Substitutions in a minibinder against a bacterial SH3 domain-containing protein

The target is the bacterial dipeptidyl-peptidase SH3 domain-containing protein from Sphingomonadaceae.

Target sequence, possibly a single domain: MTHAYRKDLADTSLAGQVIASHYADPLIRHLVTAADFLREPHDSADLLDKLQPGQEIRMLDMSLGWAWGYGPDGRVGYVRAAAVAP

Starting binder sequence: NRTIRRLRRLNRRVKRHGRRFLASRSPRDERALARAYRRLDRFNRRHGLVDEGSPFRFPSMSAESGVSMWRLHGERQADRSFERMLEAFEALQ

Predicted complex (target, then binder):
């Protein structure tokens, strides 16, 4: 199981284990269109999974066109914000 | 504690701008919120709370992530995040 941690933002559940600028609880969101789930926030990044409409992610951040958080299998990565329902 | 009072004062300014940003969603209010976070970062640096090279010290306060947190999660999450920061600061006293 991967833990969502960046220096600027970490899962609140990791407080006391990691130090970050900010902490957030994951938000449940679903895809509205198929999209790649990527290791990094750019289209050429390593592909972790192909997500389908209706699949769930647990999102910590959405900025600069990318949603970041846990995919269906708990891995941490990025998907295009346009693919994620509000 | 004078440092805690100053941090809470700076956070009240952040909250004021965060509420304005949530109400307007304007770039102007977004920039004002970002500036409020940068003032907090400056305070942390002045008081020796930041060390990007140490996993046991605070990184730079990210204004961009702070704004994103208000936009995505809202005020309650931002308050919890600030309180976690204060807990870490008090542990360093």

All structures and effects on binding are computed rather than measured, and may be mistaken.

Variant 1. The starting binder, as first parent, receives G to Y at position 66 and Q to R at position 77. In the parent, the G66 backbone hydrogen-bonds to target H22, while Q77 rests against target A24 and D25 and bonds to the D25 backbone. The pair is predicted to weaken binding greatly. No reliable bound arrangement emerges. Tyrosine may crowd a close backbone approach, but either substitution could be responsible. The parent stays.

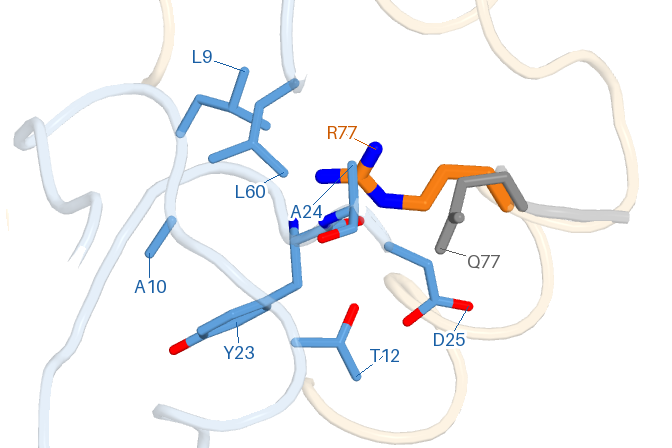
Q to R at position 77, overlaid on the parent's pose, with the old side chain gray, the new one orange and target residues, including Y23, A24 and D25, blue. The close-ups each come from a single predicted structure, whose polar contacts are dashed; only those that persist from model to model count as bonds in the text.

Variant 2. Q to A at position 77 shortens the same side chain, which meets target A24 and D25. This is predicted to strengthen binding. A77 has no lasting contact, but the binder shifts: its L49 reaches target I19 and its P55 reaches target P41 and Y78, while several earlier contacts along target I19 to S21 disappear. Removing the glutamine may allow a better overall fit. This variant becomes the parent.

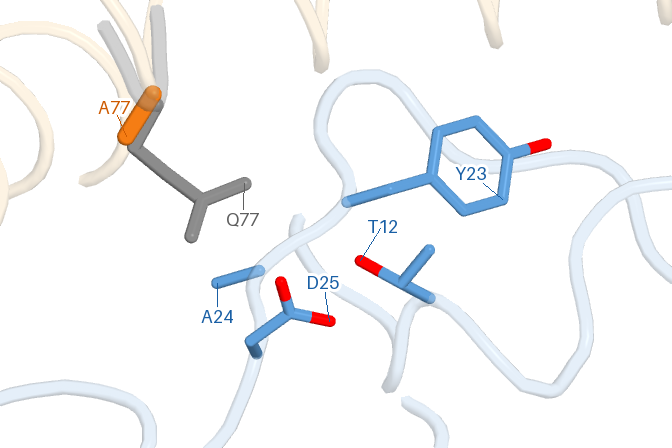
Q to A at position 77, beside target Y23, A24 and D25.

Variant 3. S to N at position 68 comes with H to N at position 73, both in the third helix. Binder S68 hydrogen-bonds to target D61 and the M62 backbone; binder H73 touches target L27 and bonds to the L60 backbone. Predicted binding weakens sharply. The binder cannot be placed with confidence. Asparagine is also polar, so these bonds may depend on exact reach and geometry. Neither substitution is kept.

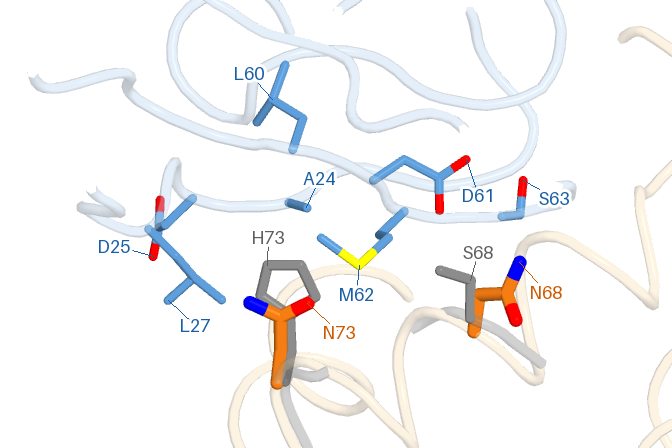
S to N at position 68 and H to N at position 73, near target L27 and L60 to M62.

Variant 4. S to Y at position 68 and H to W at position 73 replace the same two partners of target L60 to M62. Together they are expected to weaken binding severely. The modelled complex is again uncertain, perhaps because one or both larger rings cannot fit against this target strand. The parent is unchanged.

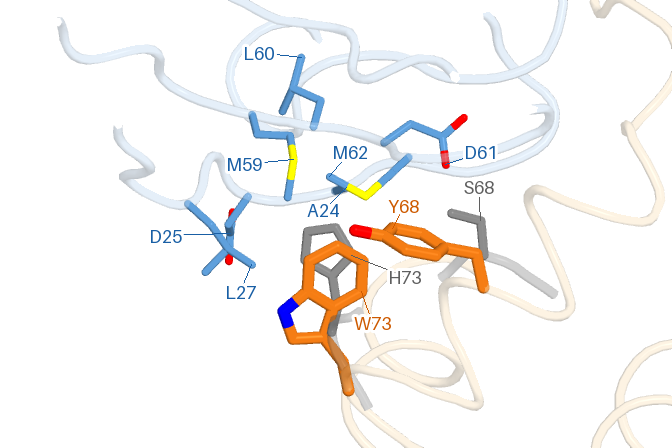
S to Y at position 68 and H to W at position 73, near target L27 and M59 to M62.

Variant 5. M to F at position 69 alters a third-helix residue lying against target A24. The prediction is much weaker binding. F69 touches more of the target (L9, H22, Y23 and A24), but the binder moves, losing the L49 and P55 contacts gained in variant 2 while forming others with target I19 and H22. The rigid ring probably forces a less favorable seating. Methionine stays.

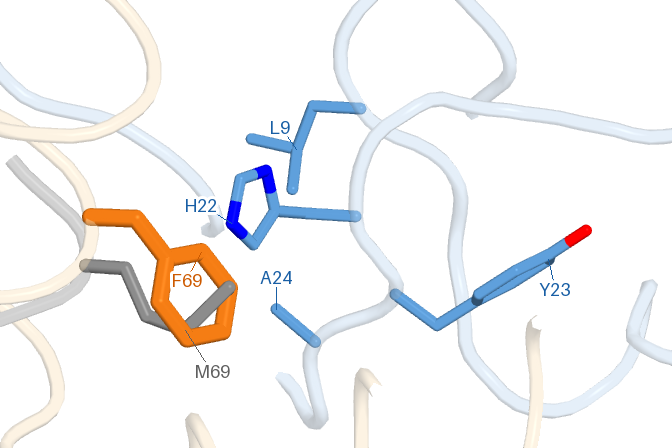
M to F at position 69, among target L9, H22, Y23 and A24.

Variant 6. L to K at position 72 changes a side chain nestled against target M59, D61 and M62. It is predicted to weaken binding greatly, and no dependable pose results. Although lysine might pair with the aspartate, the two methionines likely favor a nonpolar neighbor. Leucine is retained.

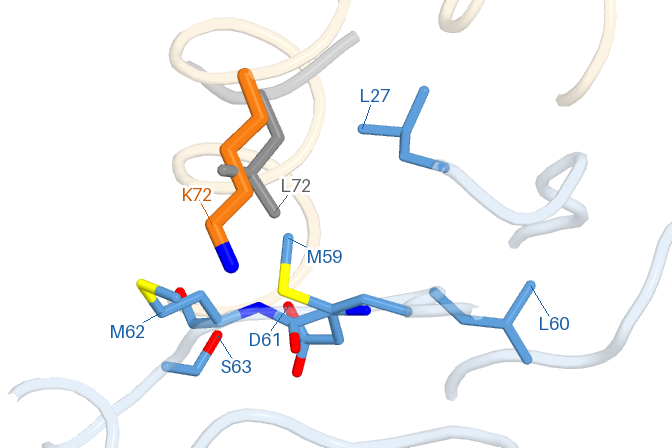
L to K at position 72, overlaid on the parent's pose near target M59, D61 and M62.

Variant 7. A to T at position 88 falls in the fourth helix, where alanine only grazes target I19 and Y23. Modelled binding strengthens. T88 sits against target G16 and I19 and hydrogen-bonds to the G16 backbone and to Y23. Binder M85 also reaches target Y23, though a few contacts elsewhere lapse. Threonine seems to fill a small gap while supplying a useful hydroxyl. This is the new parent.

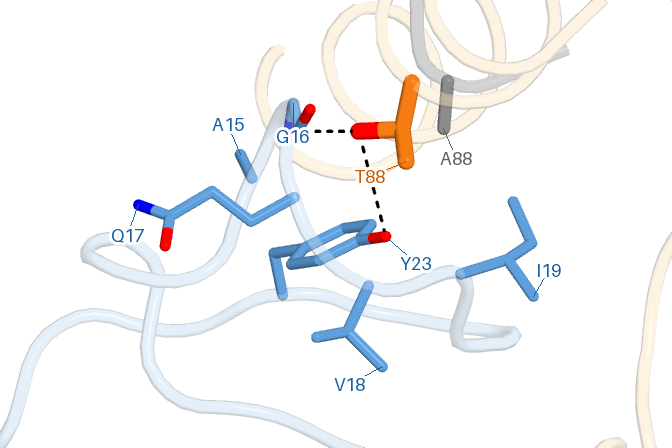
A to T at position 88, beside target G16, I19 and Y23.

Variant 8. R to E at position 84 reverses the charge of a residue lying across target T12, A15 and Y23. A large weakening of binding is predicted, with no trustworthy placement of the binder. A carboxylate may be poorly suited to this uncharged patch, which arginine can cover with its hydrocarbon stem. The variant is dropped.

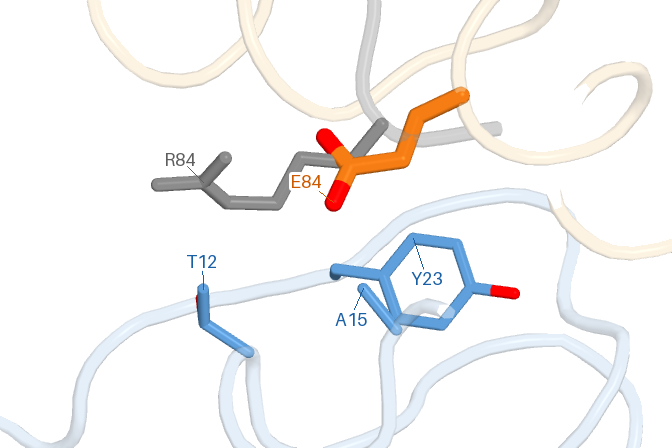
R to E at position 84, facing target T12, A15 and Y23.

Variant 9. L to V at position 49 accompanies R to L at position 84. Binder L49, in a loop, now only brushes target I19, while R84 covers target T12, A15 and Y23. The combination is predicted to strengthen binding. Both new residues keep those contacts, and binder V50 gains one with target A20. Leucine plausibly suits the largely nonpolar patch, but the two effects cannot be separated. Both substitutions pass into the parent.

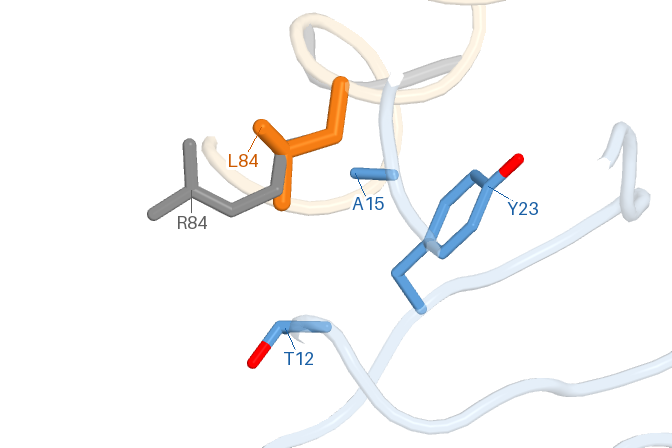
R to L at position 84, facing target T12, A15 and Y23.

Variant 10. Y to S at position 37 removes a second-helix ring that leans on target H22. Predicted binding is about the same. S37 makes no persistent contact, while binder M69 picks up target H22 and Y23, which may compensate. The parent keeps Y37.

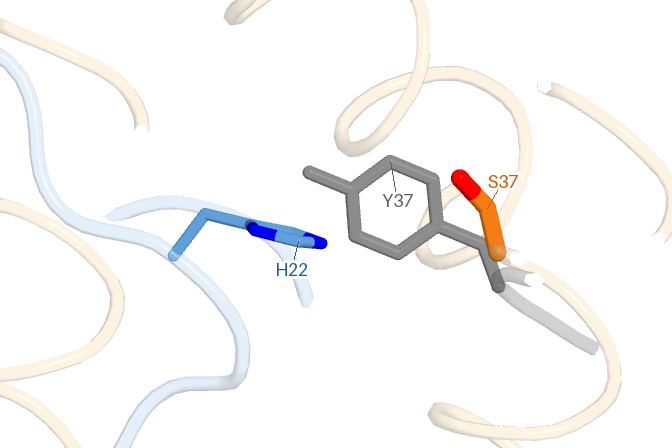
Y to S at position 37, near target H22.

Variant 11. P to D at position 55 is paired with M to Y at position 61. The loop proline touches target R6 and P41, and the methionine touches target D8 and L64. Little change in binding is expected. Y61 keeps the methionine's partners and adds a hydrogen bond to target R6, but D55 disengages and binder F56 loses target P41, L64 and W66. Gains and losses may cancel. Neither substitution is adopted.

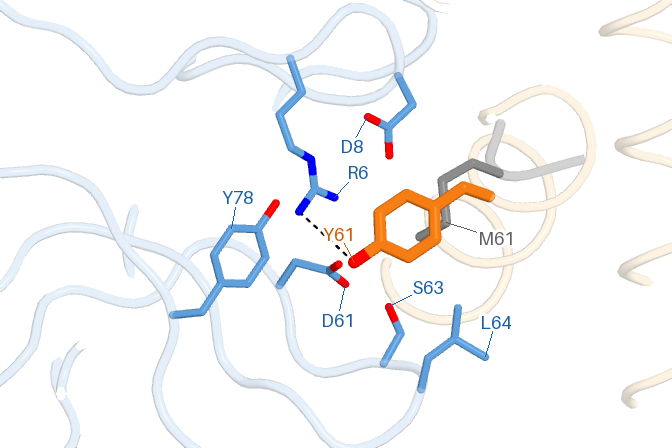
M to Y at position 61, beside target R6, D8 and L64.

Variant 12. V to Y at position 50 comes with T to V at position 88. Binder V50 lies along target I19, A20 and S21, and T88 hydrogen-bonds to target G16 and Y23. The pair is predicted to weaken binding markedly. Y50 only skims its site, V88 keeps nonpolar contact without either hydrogen bond, and binder P55 and F56 lose contacts. Both the added loop bulk and the missing hydroxyl could contribute. The parent stands.

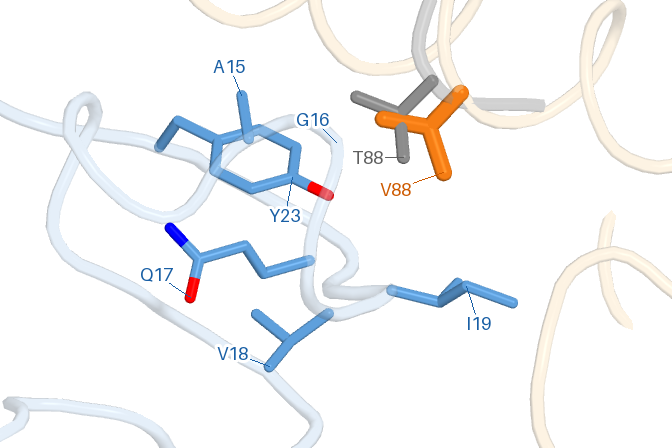
T to V at position 88, near target A15, G16, I19 and Y23.

Variant 13. T to A at position 88 restores the starting residue at the site bonded to target G16 and Y23. Computed binding weakens. A88 scarcely reaches target V18, I19 and Y23, although binder L92 regains target I19. This reversal supports the reading of variant 7, that threonine's size and hydroxyl suit the site. T88 stays.

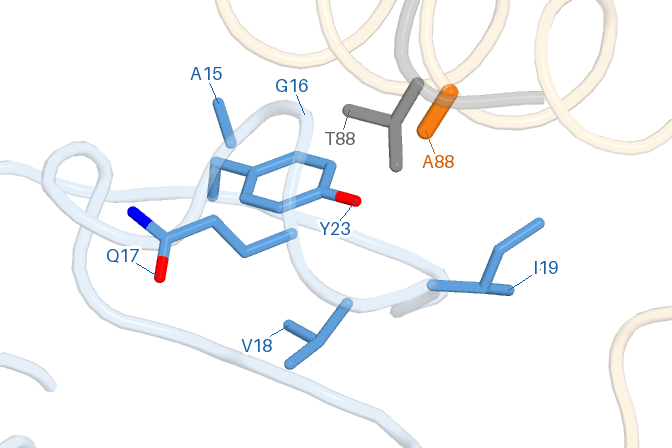
T to A at position 88, near target G16, V18, I19 and Y23.

Variant 14. E to I at position 64 replaces a third-helix glutamate that touches target L64. Binding is predicted to hold level. Isoleucine makes the same contact, suggesting that a more hydrophobic side chain has little to gain here. The parent is retained.

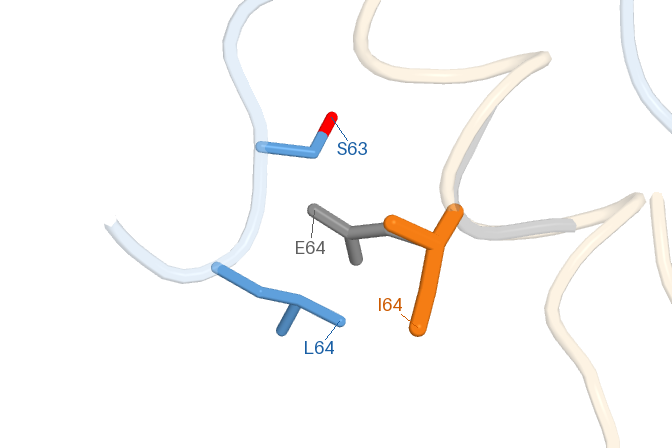
E to I at binder position 64, beside target S63 and L64.

Variant 15. S to Y at position 65 enlarges a residue that touches and hydrogen-bonds to target D8. The substitution is predicted to weaken binding. Y65 meets target D8 and S63 without that bond, and binder F56, F58 and M61 each lose a contact. The ring probably carries its hydroxyl too far out and disturbs its neighbors. Serine remains.

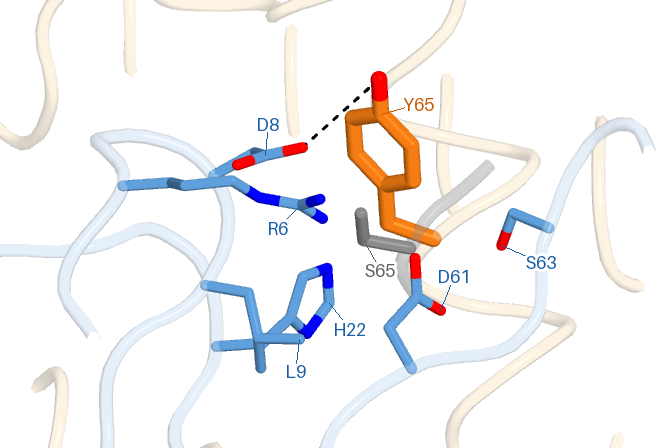
S to Y at position 65, near target D8 and S63.

Variant 16. R to K at position 80 exchanges the binder's salt-bridge partner for target D25. The prediction is essentially unchanged binding. Lysine forms the same bridge, so the positive charge seems to matter more than the group carrying it. The parent keeps arginine.

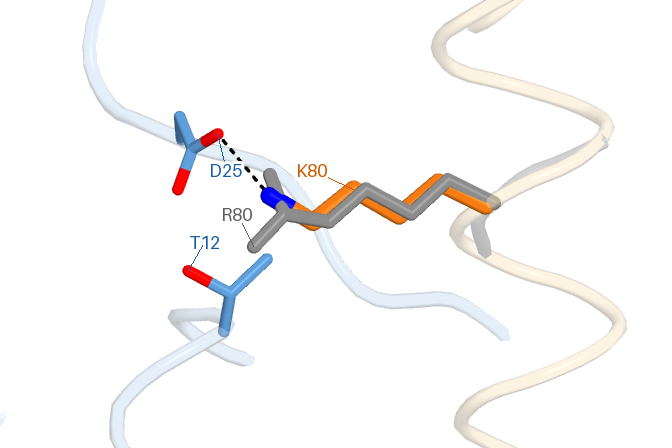
R to K at position 80, with target T12 and D25.

Variant 17. E to S at position 64 shortens the side chain next to target L64. Expected binding stays about level. Serine has only a glancing contact with target S63 and L64, and binder P55 and F56 each shed one contact. Together with variant 14, this suggests a tolerant position. The substitution is not carried forward.

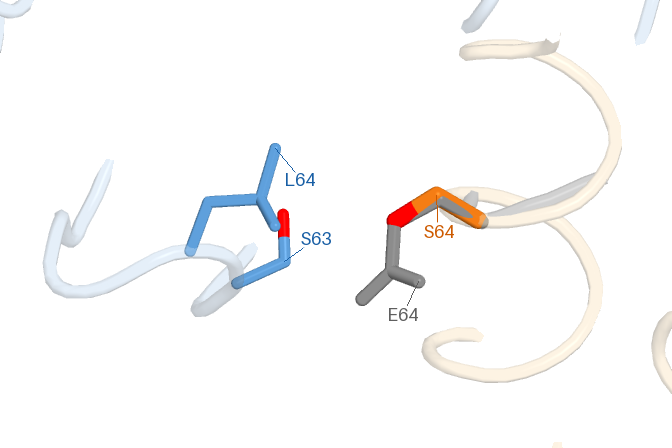
E to S at binder position 64, beside target S63 and L64.

Variant 18. G to F at position 66 joins L to Y at position 72. The glycine backbone bonds to target H22, and the leucine sits against target M59, D61 and M62. These are predicted to weaken binding greatly. F66 touches target H22 but lacks the backbone bond, and Y72 keeps only the methionines. Binder S65 and H73 gain hydrogen bonds, while V50 and P55 lose contacts. Either ring may wedge the third helix out of its close fit. Neither is kept.

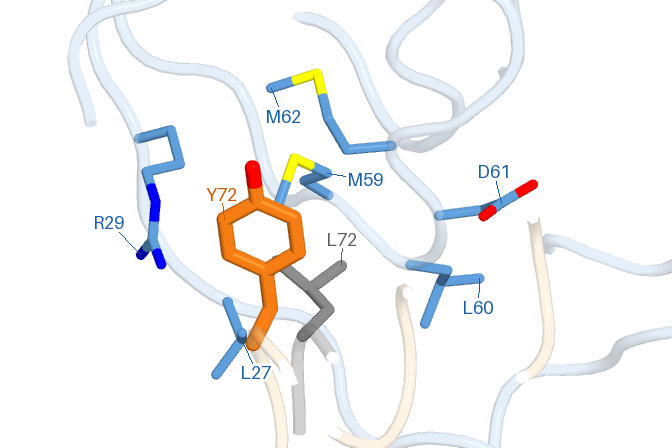
L to Y at position 72, near target M59, D61 and M62.

The best design overall is variant 9, with a confidently modelled interface and much stronger predicted binding than the start. It carries L to V at position 49, Q to A at position 77, R to L at position 84 and A to T at position 88.

Final sequence: NRTIRRLRRLNRRVKRHGRRFLASRSPRDERALARAYRRLDRFNRRHGVVDEGSPFRFPSMSAESGVSMWRLHGERAADRSFELMLETFEALQ

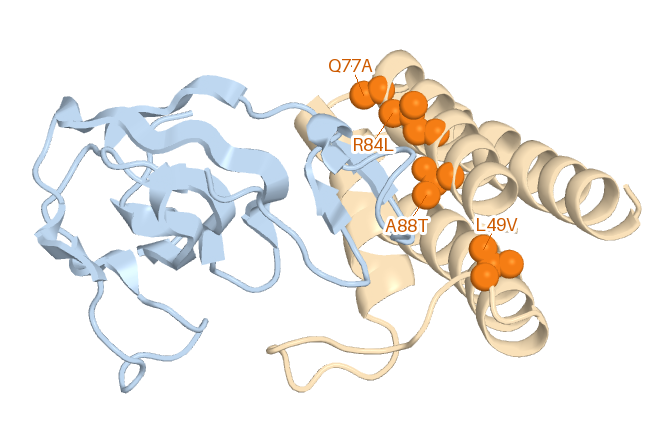
The whole final complex, with the target pale blue, the binder pale orange and side chains that differ from the start as orange spheres.

The predictions favor a binder whose third helix fits closely against the target. That means serine at 65 for target D8, flexible methionine at 69 for target A24, and nonpolar leucine at 72 for target M59 and M62. Keeping binder G66, S68 and H73, which hydrogen-bond to the target's strands, also appears favorable, though the evidence comes only from paired substitutions.

On the fourth helix, they favor small alanine at 77 and threonine at 88, bonding to target G16 and Y23. Either arginine or lysine serves at 80 opposite target D25, and leucine fits at 84 over target T12, A15 and Y23. Binder loop residues V50, P55 and F56 add nonpolar contact, while binder positions 37 and 64 tolerate change. The predictions argue against lysine at 72, glutamate at 84 and large aromatic rings along the third helix's contact face from 65 to 73, even where a ring touches more of the target.